User: The target is SirA, the sporulation inhibitor of replication protein from Salipaludibacillus: MRNYEIVLIEEEVAHMYHGMEKKLFHLFKENNCSQGVLKAITTNQIEYITKPYSRENLDHYIHQFFFHNKAYSYSKYEHTLYDRRENSYAKLEMHPDKMILTAEGAIDAETRFFEVLRSFHSYFLAINYEENKYGWLKPIRVVNFMQDK

The starting design is a 64-residue minibinder: NGKRKVNREDMIELFFTYFDLVLEIQERYPELSEEEVYELARKKLEKVIEDNGLDVTAEEVMYI

Folding the sequences together gives this model.
Amino acid sequence: MRNYEIVLIEEEVAHMYHGMEKKLFHLFKENNCSQGVLKAITTNQIEYITKPYSRENLDHYIHQFFFHNKAYSYSKYEHTLYDRRENSYAKLEMHPDKMILTAEGAIDAETRFFEVLRSFHSYFLAINYEENKYGWLKPIRVVNFMQDK
Amino acid sequence: NGKRKVNREDMIELFFTYFDLVLEIQERYPELSEEEVYELARKKLEKVIEDNGLDVTAEEVMYI
Repeated sequence: MRNYEIVLIEEEVAHMYHGMEKKLFHLFKENNCSQGVLKAITTNQIEYITKPYSRENLDHYIHQFFFHNKAYSYSKYEHTLYDRRENSYAKLEMHPDKMILTAEGAIDAETRFFEVLRSFHSYFLAINYEENKYGWLKPIRVVNFMQDK
Repeated sequence: NGKRKVNREDMIELFFTYFDLVLEIQERYPELSEEEVYELARKKLEKVIEDNGLDVTAEEVMYI
């Protein structure tokens, strides 16, 4: 079973730490594993660098994206894909400040959720705490000018 | 006054400086209590703020 936390990082912060995402991951990891004062300190910083996503709009967007898919089940703020033929399961739970994606079997179902999420907004960061994996759902676009050395 | 004002980007960078100090102290001194780690990291951050002439306190960085 794979578990992802998905948060919306503020645009400025995503660009500040492009190529340094490990610092963002360590902040989230410490917050996930700690209690007491360190939990409070890291929670404040996470709130400072993240922004609320448009939960109601995204809920409708996801539903419209999968409405005709026979593997899809929906209740408000909870979306499930279960493809029995591919043995692929994923459930997306939408909380006010983050989303939780739970997946089992083949990666097809969670990949479909990543696809719809990155089509809705840039700067979603997905974190798997158990496997120490993290990444942007959509590549951070950087405008680079060629330098003559 | 002579101190340089701190914008949002500076605040985020200072917090990650503090956070890196916490992780380093935890690794170097695993016997220290959580409270001892935070206080040592706070003192080191105070030094960084002072050395760079920044118009902010370590507490403001920690508890934004």

How does it sit on the target?

Model: Every structure and effect described here comes from computation rather than measurement. The binder's first helix lays I12, F15, F16 and F19 against a largely hydrophobic, helical surface that includes target Y17, L27, I41 and Y48. Binder R8 forms salt bridges with target E10 and E12, and binder D20 with target K23. The binder's second helix and tail add further contacts.

User: What does F16W/M62Y do to the binder?

Model: F16 rests against target Y17, K23, L24 and L27, while M62, in the third helix, grazes target I41. The pair is expected to reduce affinity. No reliable pose emerges, and although added bulk may be responsible, neither mutation can be singled out.

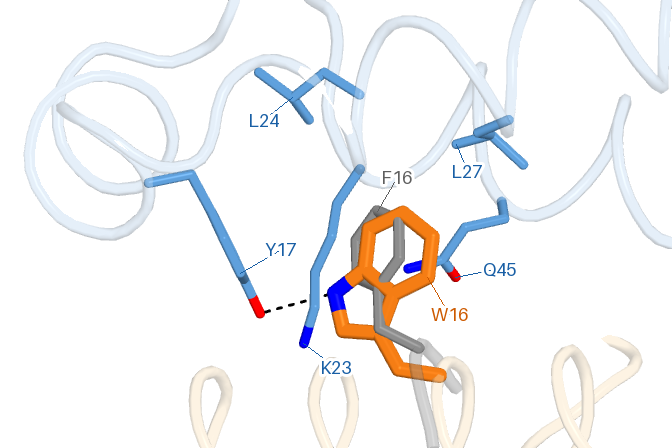
F16W is shown with target Y17, K23, L24 and L27, with the old side chain gray, the new one orange and target residues blue. Each close-up shows one of several predicted models, with close polar atoms joined by dashes; a bond that most other predictions lack is treated as absent in the text.

User: And I12W?

Model: I12 nestles among target M16, Y17, Y48 and I49. Tryptophan here is expected to reduce affinity sharply. Its placement is uncertain, but the large ring probably fits poorly in a space that suits isoleucine.

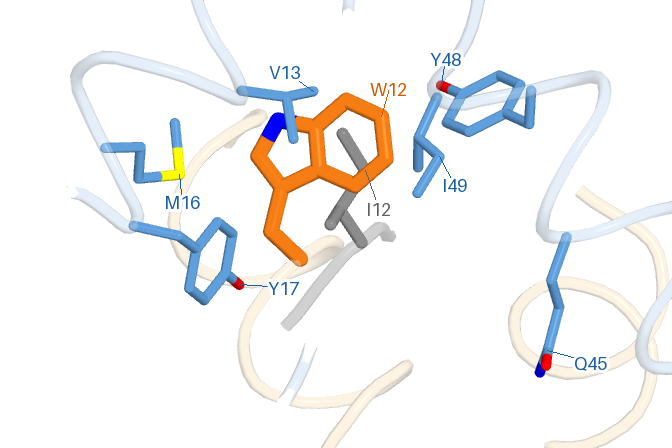
I12W is shown among target M16, Y17, Y48 and I49.

User: What about E13L/L23R?

Model: Both lie in the first helix, E13 brushing target M16 and Y17, and L23 brushing target H26 and E30. Reduced affinity is expected. The variant has no dependable pose, and those light contacts do not explain the loss.

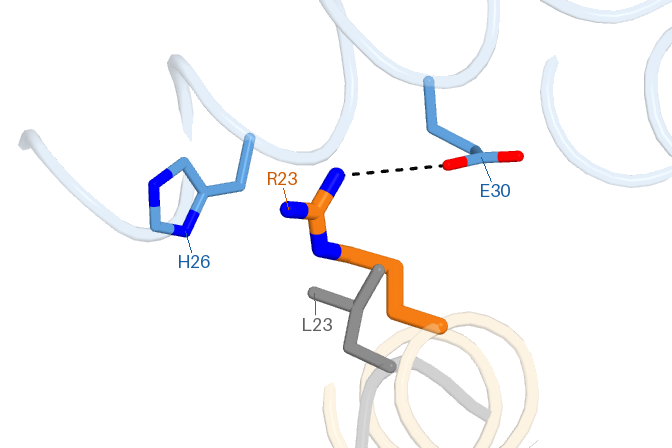
L23R appears beside target H26 and E30.

User: How does F15K fare?

Model: F15 lies against target L27, I41 and Q45. A large reduction in affinity is expected. The new contacts are unclear, though burying a charge on this mostly nonpolar patch is probably costly.

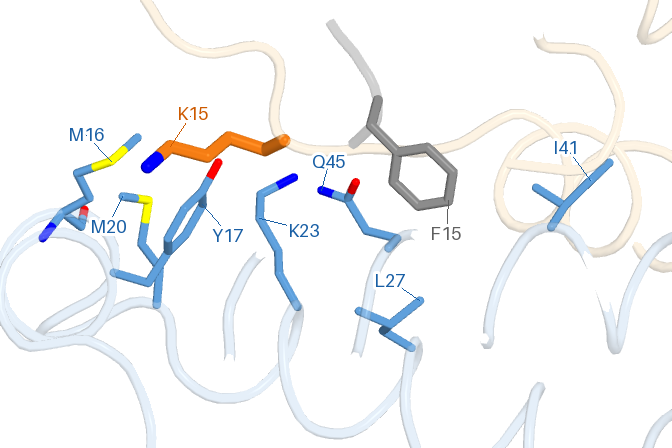
F15K is overlaid on the parent's pose near target L27, I41 and Q45.

User: What happens with R8E/E13D?

Model: Besides its salt bridges, R8 leans on target Y48 and hydrogen-bonds to its backbone, while E13 skims target M16 and Y17. This variant is expected to reduce affinity. It cannot be placed reliably, but a glutamate facing target E10 and E12 would plausibly be repelled. E13D may also contribute.

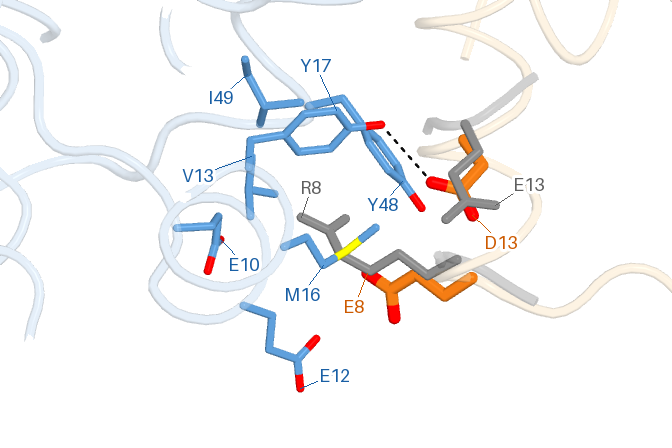
R8E/E13D is shown with target E10, E12, M16, Y17 and Y48.

User: And E9G/L23V?

Model: E9, in the first helix, touches target M16 and sits near the like charge of target E12. L23 just reaches target H26 and E30. Together the mutations are expected to reduce affinity, leaving the pose uncertain. Glycine and valine both favor helices less than the residues they replace, which may outweigh any relief from repulsion.

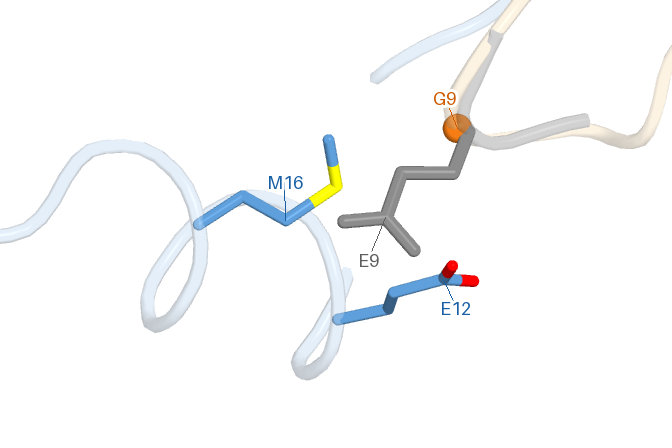
E9G appears next to target E12 and M16.

User: What does F16Y do?

Model: F16 occupies the site lined by target Y17, K23, L24 and L27. Tyrosine is expected to reduce affinity. There is no trustworthy pose, but its hydroxyl may be buried without a hydrogen-bond partner.

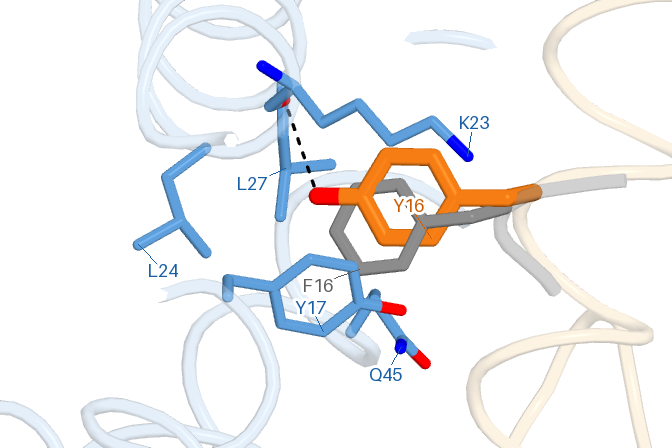
F16Y is shown against target Y17, K23, L24 and L27.

User: How about I12Y/D20E?

Model: I12 contacts target M16, Y17, Y48 and I49, and D20 pairs with target K23. Greatly reduced affinity is expected, with no clear binding arrangement. Since D20E keeps the charge and I12W also fares badly, the ring at position 12 is the likelier cause, though it is not tested alone.

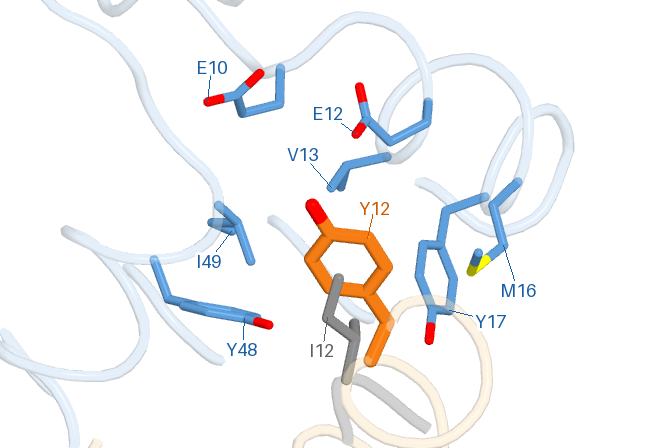
I12Y appears among target M16, Y17, Y48 and I49.

User: And E34D?

Model: E34, in the second helix, has only glancing contact with target Q35 and L38. Affinity is expected to stay about the same. D34 makes no lasting contact, binder E13 settles against target M16, and binder Y38 loses its hydrogen bond to the backbone of target L38. The position seems peripheral here, and the mutation is not kept.

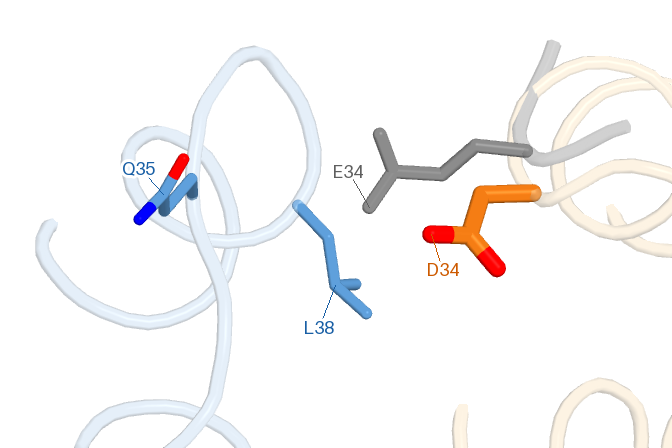
E34D is shown near target Q35 and L38.

User: What about I12V/F19Y?

Model: I12 sits in its hydrophobic site by target Y17 and Y48, and F19 covers target H26, L27, E30 and T42. The combination is expected to reduce affinity steeply. With the pose unresolved, the cause could be valine underfilling its site, the added hydroxyl at position 19, or both.

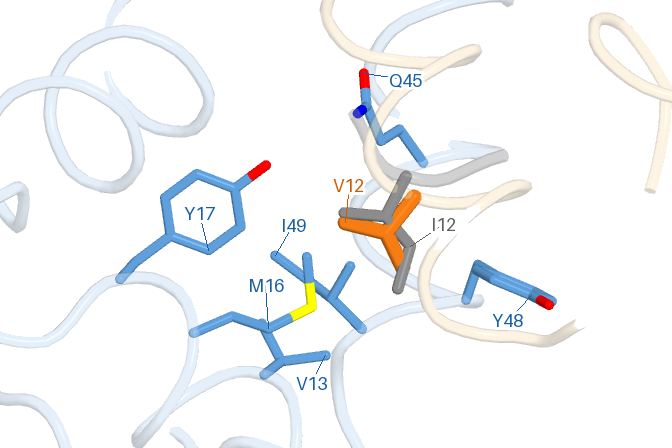
I12V is shown with target M16, Y17, Y48 and I49.

User: How does Y63L fare?

Model: Y63, in the tail, rests on target I41. Leucine is expected to reduce affinity. Its contacts are uncertain, but it may cover this surface less well than a broad ring.

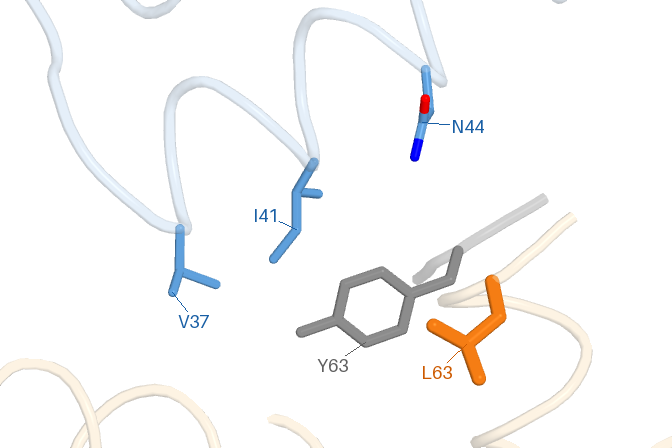
Y63L appears beside target V37, I41 and N44.

User: And F16P?

Model: F16 reaches from the middle of the first helix to target Y17, K23, L24 and L27. A severe reduction in affinity is expected, and no convincing pose remains. Proline removes the aromatic ring and probably distorts the main binding helix.

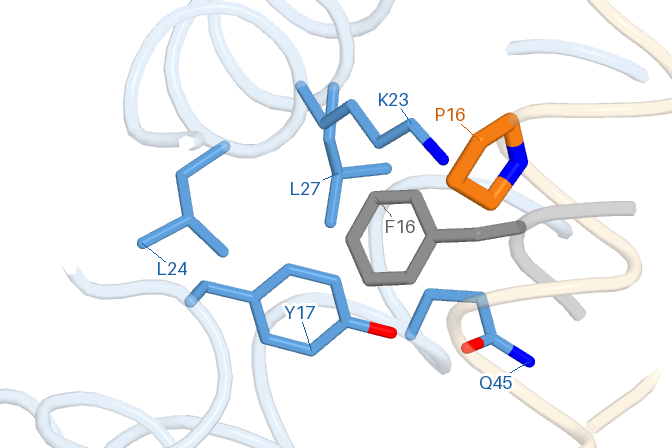
F16P is shown facing target Y17, K23, L24 and L27.

User: What happens with R8K/F15I?

Model: The parent sequence is still the starting design, with R8 engaging target E10, E12 and Y48, and F15 on target L27, I41 and Q45. This pair is expected to enhance affinity greatly, and the variant becomes the parent sequence.

K8 keeps the salt bridges and the packing against target Y48, but not the backbone hydrogen bond. I15 lies against target Q45 and Y48. Binder M11, I12 and F16 gain contacts with target Y48, V13 and I49, respectively, while binder Y38 lets go of target L38. A smaller hydrophobic residue at position 15 may let the helix seat better, although the two mutations are not separated here.

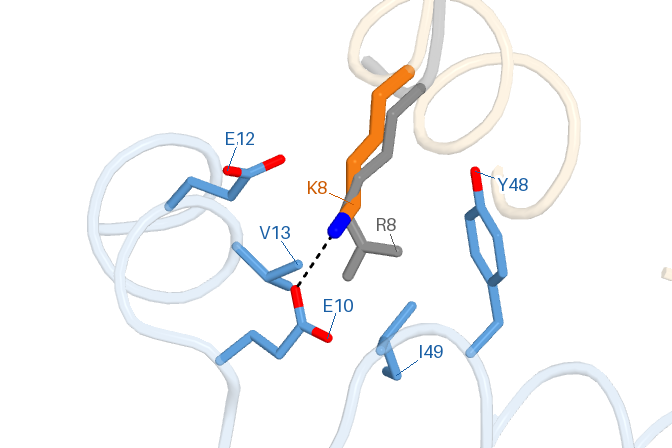
R8K is shown with target E10, E12 and Y48.

User: What does I64P do?

Model: I64, the binder's last residue, touches target Q45 and Y48. Proline is expected to enhance affinity and is carried forward. P64 keeps those contacts and adds target N44. Binder E13 and Y38 gain packing against target M16 and L38, respectively, while binder V22 and E34 lose theirs with target E30 and S34. Outside a helix, proline's rigidity may steady the tail.

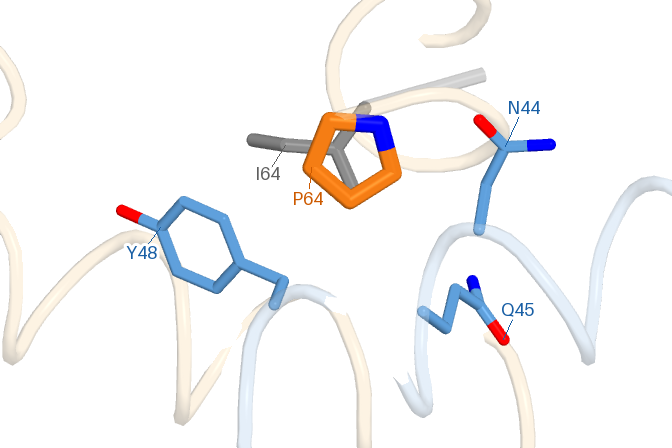
I64P appears against target N44, Q45 and Y48.

User: And F19R/Y38V?

Model: F19 contacts target H26, L27, E30 and T42, and Y38, in the second helix, now lies on target V37, L38 and I41. Enhanced affinity is expected, so both mutations join the parent sequence.

R19 stays against target L27 and E30 and forms a salt bridge with the latter, while V38 keeps the tyrosine's partners. Binder E34 shifts its hydrogen bond from the backbone of target Q35 to that of target V37. Arginine plausibly suits this partly nonpolar, partly acidic site, but either mutation could account for the gain.

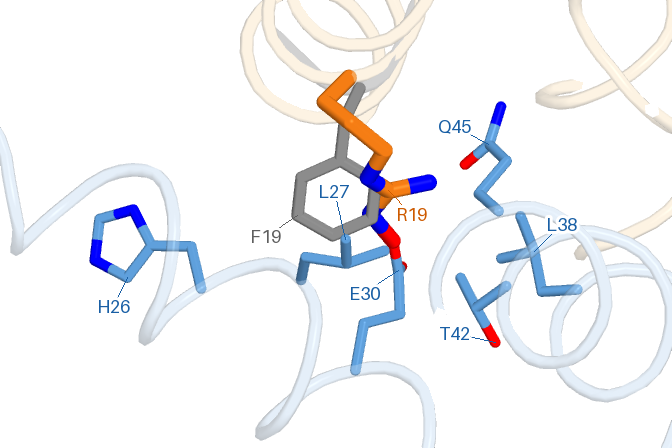
F19R is shown with target H26, L27, E30 and T42.

User: How about V22N?

Model: V22, in the first helix, only grazes target E30 and L38. Expected affinity is essentially unchanged, and the parent sequence keeps valine. N22 just brushes target L38, so the position probably lies too far out to matter much.

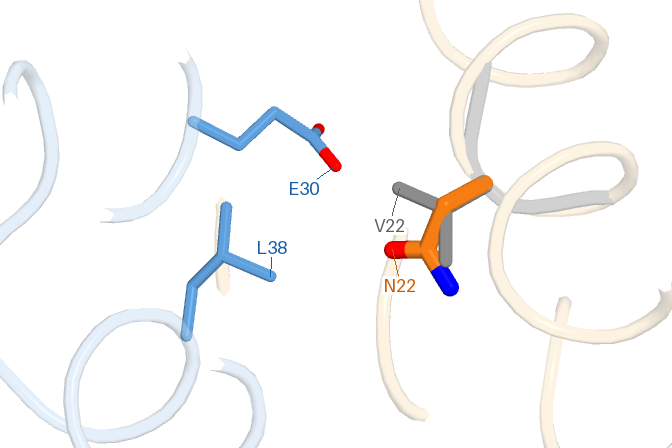
V22N appears near target E30 and L38.

User: What does K8R do?

Model: In the current parent sequence, K8 pairs with target E10 and leans on target Y48. Restoring arginine is expected to leave affinity about level, so lysine stays. R8 adds a salt bridge and packing with target E12 and a hydrogen bond to the backbone of target Y48, and binder I12 also reaches target E12. These extra contacts bring no clear benefit. Either positive residue seems to serve, which suggests that F15I drives the earlier gain.

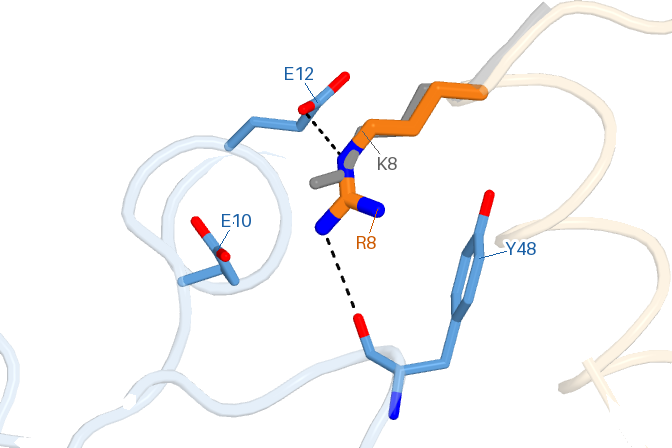
K8R is shown beside target E10, E12 and Y48.

User: And M62V/P64T?

Model: M62 now rests on target I41, and P64 on target N44, Q45 and Y48. The variant is expected to reduce affinity and is not kept. V62 still meets target I41, but T64 scarcely reaches target N44. Binder V61 loses its backbone hydrogen bond to target Q45, and binder Y63 leaves target A40 and N44. The tail appears to loosen, perhaps from losing proline, though M62V may share the blame.

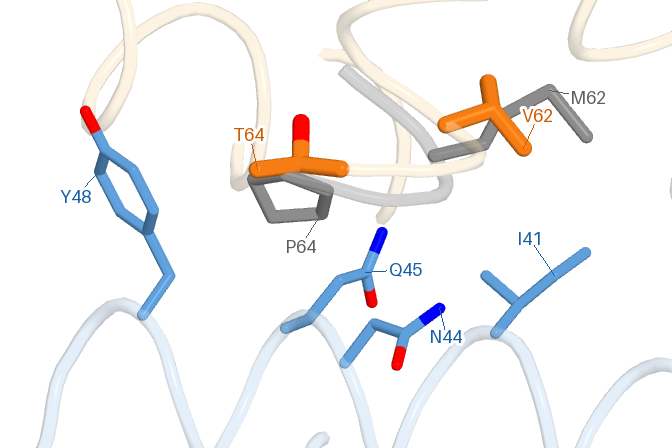
M62V/P64T is shown with target I41, N44, Q45 and Y48.

User: Which design is best overall?

Model: The one carrying R8K/F15I/F19R/Y38V/I64P, which has a confidently predicted interface and is expected to have far higher affinity than the start. Its sequence is: NGKRKVNKEDMIELIFTYRDLVLEIQERYPELSEEEVVELARKKLEKVIEDNGLDVTAEEVMYP

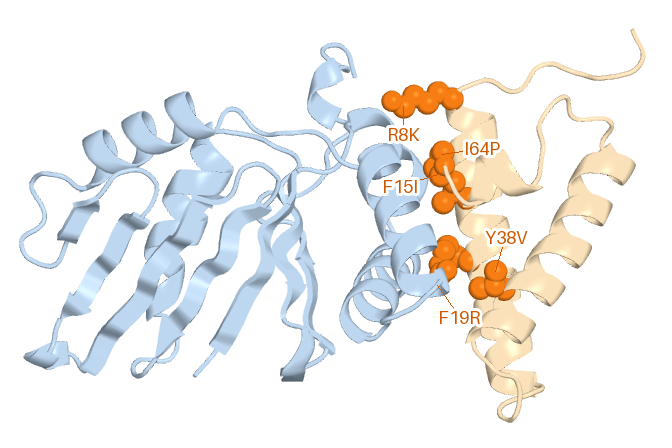
The whole final complex shows the target in pale blue, the binder in pale orange and side chains that differ from the start as orange spheres.

User: What does this target want from a binder?

Model: The predictions favor a helix with closely fitted hydrophobic side chains: isoleucine at binder position 12, a compact residue such as isoleucine at 15, and phenylalanine at 16. Around them they favor complementary charges, with lysine or arginine at 8 facing target E10, arginine at 19 facing target E30, and aspartate at 20 facing target K23, though 19 and 20 are never varied alone. Binder V38, M62 and Y63 cover the patch around target I41, and proline at 64 suits the surface by target N44, Q45 and Y48.

They disfavor large rings at binder position 12, lysine at 15, tyrosine or proline at 16, and leucine at 63. On the weaker evidence of paired mutations, they also argue against an acid at 8, tryptophan at 16 and threonine at 64.